# Mutating an antibody Fv against Ancylostoma UBC9

Target, the SUMO-conjugating enzyme UBC9 from Ancylostoma: MAGIAAGRLAEERKAWRKDHPFGFIAKPVKNPDGTLNLFNWECAIPGKKDTIWEGGLYKIRMLFKDDFPSTPPKCKFEPPLFHPNVYPSGTVCLSLLDENKDWKPSITIKQLLIGIQDLLNNPNPDDPAQAEAYQIFCQNR

Starting Fv (heavy chain H:, light chain L:, each numbered sequentially; target residues are unprefixed): VH: EVQLVQSGGDLVQPGGSLRLSCAVSGFTFSSYIMTWVRQAPGRGLEWVSLIISDVGSVYADSVKGRFTISRDNSKNTLYLQMNSLRVEDTAVYYCARIRSKTRSPKGLLYWGQGTLVTVSS VL: DIQMTQSPSALSASVGDRVTITCQASQDIDIYLNWYQQKPGKAPKLLIYDATNLQTGVPSRFSGGGSGTDFTFTISSLQPEDIATYYCHQSFGQSTTFGQGTKVELK

Computed backbone of the complex, before any changes:
Amino acid sequence: MAGIAAGRLAEERKAWRKDHPFGFIAKPVKNPDGTLNLFNWECAIPGKKDTIWEGGLYKIRMLFKDDFPSTPPKCKFEPPLFHPNVYPSGTVCLSLLDENKDWKPSITIKQLLIGIQDLLNNPNPDDPAQAEAYQIFCQNR
Amino acid sequence: EVQLVQSGGDLVQPGGSLRLSCAVSGFTFSSYIMTWVRQAPGRGLEWVSLIISDVGSVYADSVKGRFTISRDNSKNTLYLQMNSLRVEDTAVYYCARIRSKTRSPKGLLYWGQGTLVTVSS
Amino acid sequence: DIQMTQSPSALSASVGDRVTITCQASQDIDIYLNWYQQKPGKAPKLLIYDATNLQTGVPSRFSGGGSGTDFTFTISSLQPEDIATYYCHQSFGQSTTFGQGTKVELK
């Protein structure tokens, strides 16, 4: 399980280095000794043009378990983002990130980051993680 | 053969405007990130702007709100519209294309010949 | 913006010498660093991309190394035609920046 996860994450890193969407950042963190932690990624999502998010670069952490890609990563905005589908902890509530819903082992880090970018301006009312943020978003769409 | 041919450099007064052109050939223009880089006399290279197909453009802080990068894919031409020009904008301006057809910036492989813009009273 | 600091600003070396230039980024840019050669009156020429990859047609005496924040550029045996100014260039995230340049001269 851990060997499969590490192998898949190494291939994700190789693919990302070769080509990725403009403005996005995704890289494994370094341990204090300089080695890579492939199970902890520092990512950033640019705000989409012509949205209230434009001009921002929203830092998000991806945490992978040893059974990846059978299970999705946990994705957390750092600092937490005020958004209907983001828990107060910063954790993203998205069906693509739920192994019992739309997660599939073939989904890439690139696809997740693009999906989360889209979620910023297209909140899902069926998965509210923060009711106050959802009510405000709906009132001021 | 890839070619980037620049034009439009001139002497202008502060507050003036100027449009630089970069005519390209030898590649599918719409598929590549295009960039403007400038170099003041006796100084180093400074990135100015880039454009990603028709989706987006990005600017250095020193030129935001004054410069506009654009492209006309039907004419295979990249433009830099420079408004509210200042003395510190005096430089040789280069257009350049990234190395490959990626959506992420890479090294700049092909460069135009450069064109001098002088801003002085 | 990510600041790129080159060292040294200038150097003098003899033909055949090993020349090393360093480039330091103000934050971790992974491998997204390029090296250029520029001769007076000419546009820059790409030598190294993504820290270590030699651009096609560039002599093998040129090499690059490093990742993260600390990068090196090496000419294993300086030739007279290598007299130029060399720039590092980060292409990480939403902007790009160049180092201030290193002028390489003959002794």

All structures and effects on binding were predicted, not measured.

## Round 1: H:Ser104Asp, L:Tyr32Lys

H:Ser104 in CDR-H3 lay against His20 and hydrogen-bonded with it backbone to backbone, while L:Tyr32 in CDR-L1 rested on Arg17 and His20. The calculation disfavored the pair, leaving the starting Fv as the reference. H:Asp104 sat near the like-charged Asp19, and L:Lys32 lost Arg17, so repulsion and poorer packing may both have contributed.

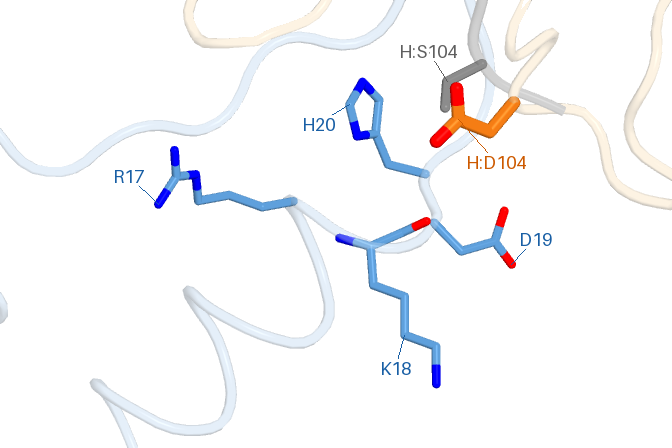
H:Ser104Asp beside Asp19 and His20, with the old side chain gray, the new one orange and target residues blue. Throughout, dashed lines are the polar contacts of just the one model drawn; some don't hold up in repeat predictions, and the text doesn't count them.

## Round 2: H:Ile52Leu, L:Asp30Phe, L:Phe92Asn

H:Ile52 touched Phe22, L:Asp30 formed a salt bridge with Arg17, and L:Phe92 covered Ile25. This set was strongly disfavored. No reliable binding mode emerged, though removing a charge pair and an aromatic contact was plausibly costly.

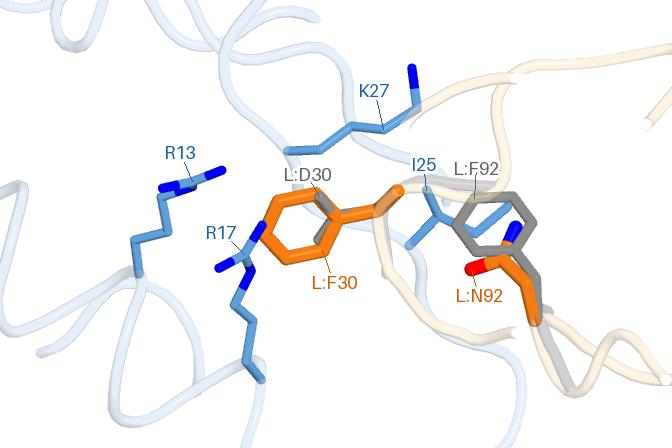
L:Asp30Phe and L:Phe92Asn overlaid on the reference pose, near Arg13, Arg17, Ile25 and Lys27.

## Round 3: H:Leu50Arg, H:Arg103Leu, L:Ile31Tyr, L:Gln94Trp

H:Leu50 and L:Gln94 both met Phe22, the latter also touching Gly23. H:Arg103 made backbone hydrogen bonds to Asp19 and Phe22, and L:Ile31 leaned on Arg17. The calculation heavily disfavored the variant and could not place it with confidence. Added charge and bulk around Phe22 were possible causes.

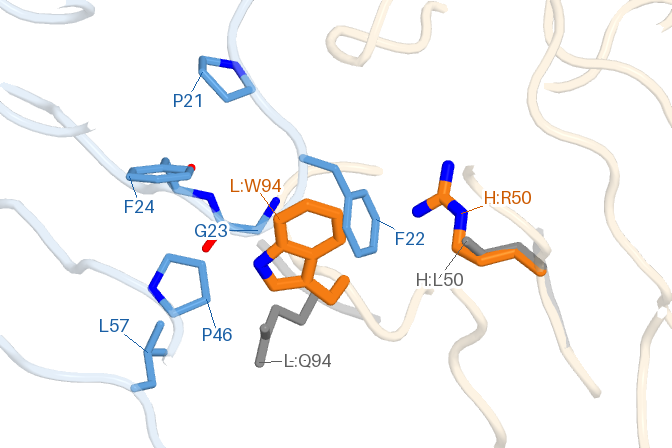
L:Gln94Trp and H:Leu50Arg superimposed on the reference pose, around Phe22, Gly23 and Leu57.

## Round 4: L:Asp28Glu, L:Gly93Asn

L:Asp28 was salt-bridged to Lys27, and L:Gly93 in CDR-L3 grazed Phe22, Gly23 and Ile25. These modest substitutions were strongly disfavored. With the pose uncertain, no contacts could explain the result.

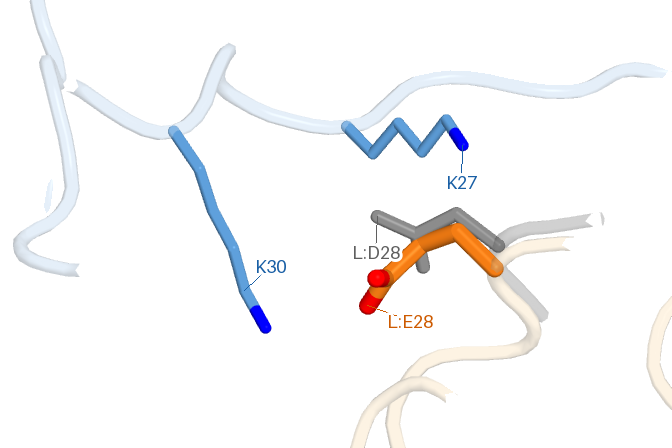
L:Asp28Glu with Lys27 and Lys30.

## Round 5: H:Asp54Lys, H:Arg103Gly, L:Phe92Tyr

H:Asp54 in CDR-H2 had no stable partner, H:Arg103 bonded through its backbone to Asp19 and Phe22, and L:Phe92 lay on Ile25. The calculation favored the combination, which became the reference.

L:Tyr92 kept Ile25 and added a hydrogen bond to Lys27, as its hydroxyl allows. H:Gly103 only skimmed the target, but neighboring H:Ser104 gained hydrogen bonds to His20, and H:Ile33 reached Phe22. Glycine may have let the loop settle differently. H:Lys54 still had no lasting contact, and the credit could not be divided.

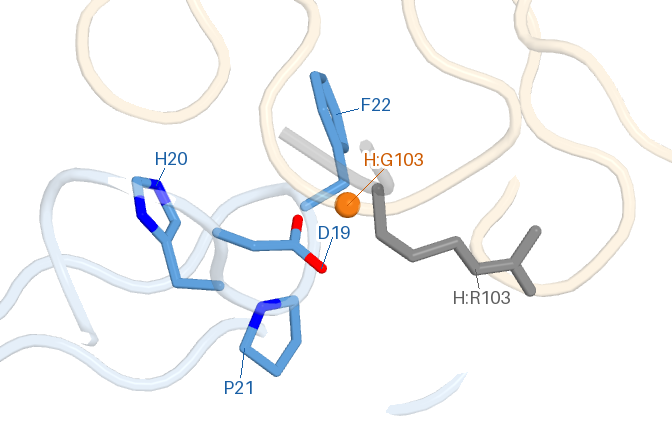
H:Arg103Gly along Asp19, His20, Pro21 and Phe22.

## Round 6: H:Lys54Pro, L:Asp28Glu, L:Gly93Val

H:Lys54 was unengaged, L:Asp28 held Lys27 by a salt bridge and a backbone hydrogen bond, and L:Gly93 brushed Phe22, Gly23 and Ile25. The mutations were disfavored. L:Glu28 scarcely reached Lys27, suggesting that the longer acid fitted poorly. Neither H:Pro54 nor L:Val93 made firm contact, and H:Ile52 left Phe22.

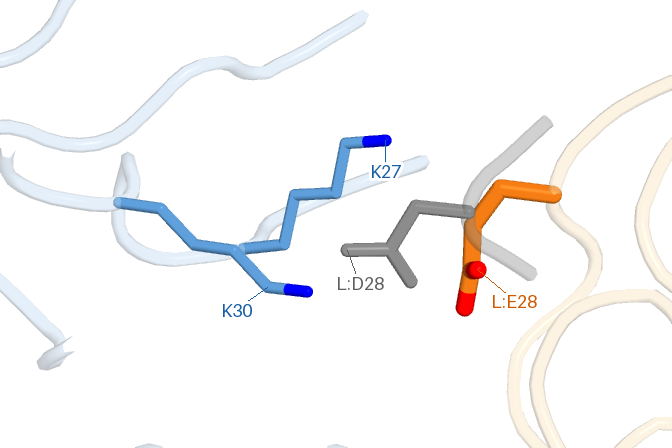
L:Asp28Glu near Lys27 and Lys30.

## Round 7: H:Thr102Val, L:Tyr92Asp

H:Thr102 lightly touched Asp19, while L:Tyr92 engaged Ile25 and Lys27. The calculation disfavored this variant. H:Val102 remained marginal. L:Asp92 formed a salt bridge with Lys27, but L:Asp28 lost its own, and the packing on Ile25 vanished. The aromatic ring had apparently been traded for a charge pair that merely moved.

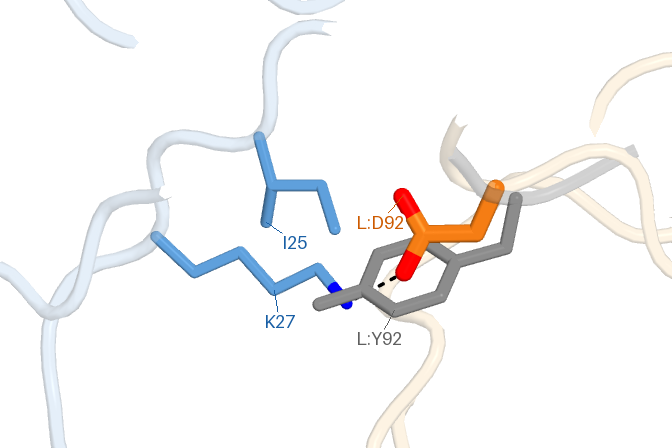
L:Tyr92Asp beside Ile25 and Lys27.

## Round 8: H:Ile52Asp, H:Val55Ile

In CDR-H2, H:Ile52 sat against Phe22 and H:Val55 just reached Lys49. Together the mutations were favored, and both were carried forward.

H:Ile55 packed on Phe22 and Pro46, while H:Asp52 retained Phe22. H:Lys54 gained a backbone-to-backbone hydrogen bond with Lys49, and H:Ser104 bonded to Asp19. Isoleucine's extra carbon probably filled nonpolar space, although its effect was not isolated from the aspartate's.

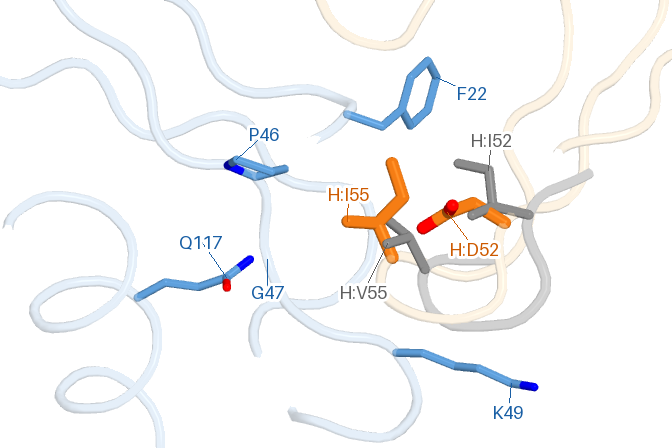
H:Val55Ile and H:Ile52Asp near Phe22, Pro46 and Lys49.

## Round 9: H:Asp52Glu, H:Ile55Thr, H:Gly103Tyr

H:Asp52 contacted Phe22, H:Ile55 spanned Phe22 and Pro46, and H:Gly103 skirted Asp19 through Phe22. The calculation disfavored the set. H:Glu52 and H:Thr55 both kept Phe22, and H:Tyr103 gained packing on His20 and Pro21. However, the smaller, more polar threonine lost Pro46, a likely cost.

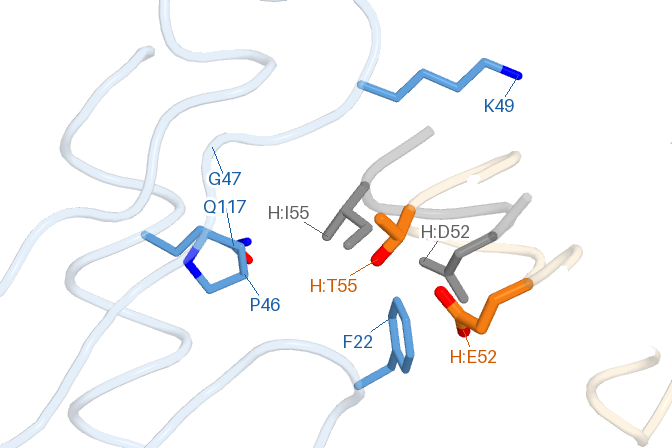
H:Ile55Thr and H:Asp52Glu near Phe22 and Pro46.

## Round 10: H:Gly56Asp, H:Pro105Val, L:Tyr32Ser

H:Gly56 lay at the fringe by Lys49 and Glu54, H:Pro105 pressed on Phe22, and L:Tyr32 covered Arg17 and His20. The variant was disfavored by a wide margin. H:Asp56 formed no salt bridge with Lys49, and L:Ser32 lost steady contact altogether. H:Val105 still met Phe22, but the backbone bonds from H:Lys54 to Lys49 and H:Ser104 to Asp19 disappeared. Replacing glycine and proline may have reshaped both heavy-chain loops.

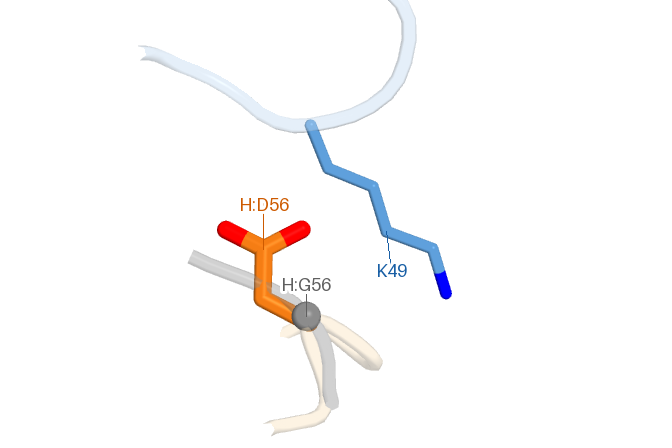
H:Gly56Asp near Lys49, with the previous binder overlaid on the new pose.

## Round 11: H:Lys54Leu, H:Thr102Arg, L:Gly93Thr

H:Lys54 bonded to the Lys49 backbone. H:Thr102 had only glancing contact with Asp19, as did L:Gly93 with Phe22, Gly23 and Ile25. The calculation disfavored these mutations. H:Leu54 kept the backbone bond and added packing on Phe24, Lys48 and Gln117, while H:Arg102 and L:Thr93 stayed peripheral. H:Asp52 lost Phe22 and L:Asp28 its backbone bond to Lys27, but the contacts offered no clear explanation.

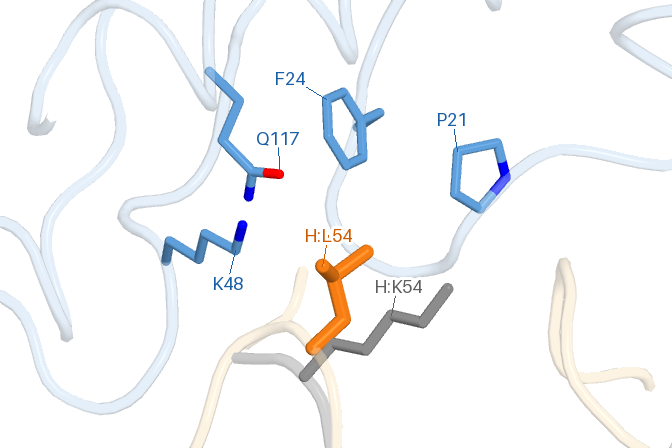
H:Lys54Leu among Pro21, Phe24, Lys48 and Gln117.

## Round 12: H:Ile55Gln, H:Pro105Met

Both original residues packed on Phe22, with H:Ile55 also touching Pro46. Their replacement was disfavored. H:Gln55 exchanged that packing for a hydrogen bond to Gln117, H:Met105 hardly met Phe22, and H:Asp52 lost it. One polar bond seemingly could not offset uncovering the ring.

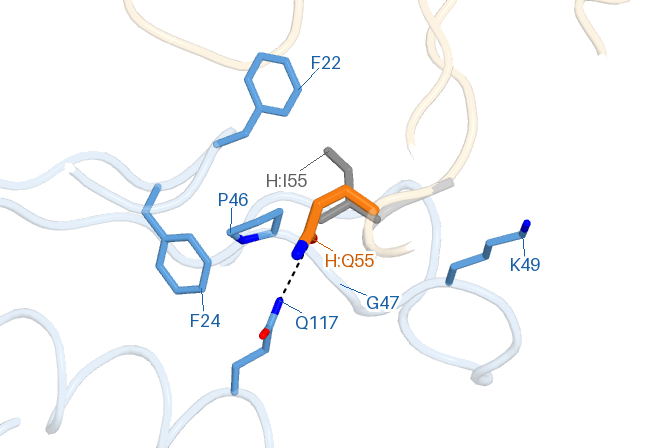
H:Ile55Gln near Phe22, Pro46 and Gln117.

## Round 13: H:Gly103Phe, H:Pro105Asn, L:Tyr32His

H:Gly103 loosely bordered Asp19 through Phe22, H:Pro105 rested on Phe22, and L:Tyr32 lay across Arg17 and His20. The calculation strongly disfavored the trio. H:Phe103 packed on Pro21 and bonded to the Phe22 backbone, and H:Asn105 kept Phe22. L:His32, however, barely reached its partners, and L:Asp28 and L:Tyr92 lost their polar links to Lys27. The light chain appeared to have loosened.

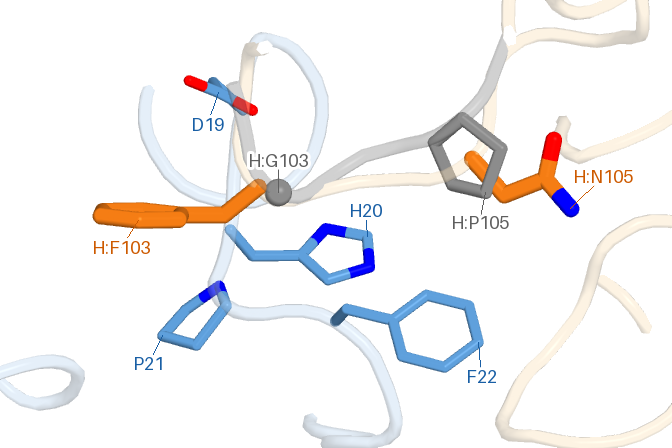
H:Gly103Phe and H:Pro105Asn along Asp19, His20, Pro21 and Phe22.

## Round 14: H:Ile33Val, L:Gly93Thr, L:Gln94Ile, L:Ser95Phe

H:Ile33 in CDR-H1 and L:Gln94 touched Phe22. L:Gly93 grazed Phe22, Gly23 and Ile25, and L:Ser95 had no consistent partner. Favored by the calculation, this variant became the reference.

H:Val33 kept Phe22. L:Thr93, L:Ile94 and L:Phe95 all packed on Leu57, with the threonine also covering Ile25 and the isoleucine Phe22 and Gly23. This broader nonpolar patch probably outweighed the loss of polar bonds from L:Asp28 and L:Tyr92 to Lys27. L:Thr93 had not packed firmly in round 11, so its fit may have depended on its new neighbors.

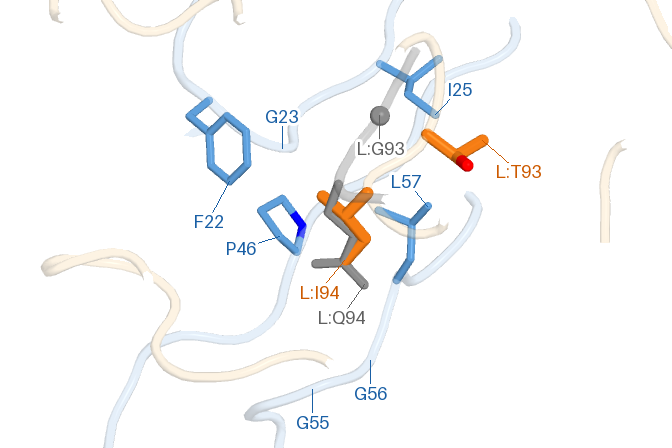
L:Gln94Ile and L:Gly93Thr near Phe22, Gly23, Ile25 and Leu57.

## The resulting Fv

The best design overall combined the mutations of rounds 5, 8 and 14. The calculation strongly favored it over the start and modelled its interface confidently.

Final sequence: VH: EVQLVQSGGDLVQPGGSLRLSCAVSGFTFSSYVMTWVRQAPGRGLEWVSLIDSKIGSVYADSVKGRFTISRDNSKNTLYLQMNSLRVEDTAVYYCARIRSKTGSPKGLLYWGQGTLVTVSS VL: DIQMTQSPSALSASVGDRVTITCQASQDIDIYLNWYQQKPGKAPKLLIYDATNLQTGVPSRFSGGGSGTDFTFTISSLQPEDIATYYCHQSYTIFTTFGQGTKVELK

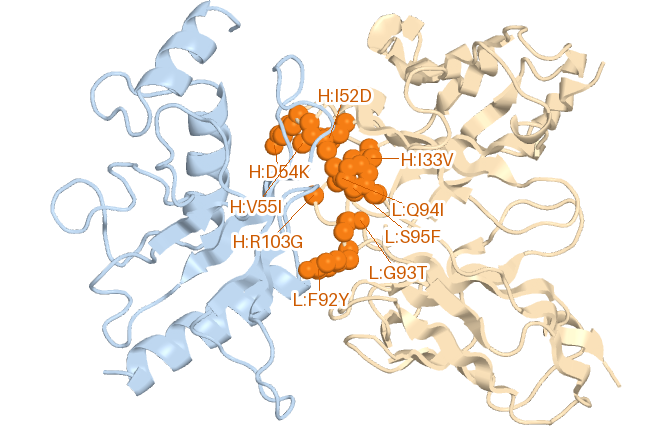
The final complex, with UBC9 pale blue, the Fv pale orange and side chains differing from the start as orange spheres.

## What the predictions favored for UBC9

Every round changed several residues, so preferences at single positions remained inferences.

Phe22 was the center of the interface, surrounded by H:Val33, H:Leu50, H:Ile55, H:Pro105 and L:Ile94, with a short aspartate accommodated at H:52. The predictions favored extending nonpolar contact outward: isoleucine at H:55 toward Pro46, and threonine, isoleucine and phenylalanine at L:93–95 over Leu57.

The Asp19–His20 loop suited a small, neutral hydrogen-bonding serine at H:104, beside glycine at H:103. Tyrosines suited L:32, against His20, and L:92, against Ile25 and Lys27. The basic edge was matched by aspartates, with L:Asp30 finally pairing with Arg13 and Arg17, and L:Asp28 with Lys30.

Changes to avoid, on these predictions, were an acid at H:104 beside Asp19, polar residues at H:55, glutamate at L:28, bulk at H:103, and removal of H:Pro105, L:Tyr32 or the ring at L:92. A new salt bridge or hydrogen bond did not rescue variants that gave up nonpolar packing to make it.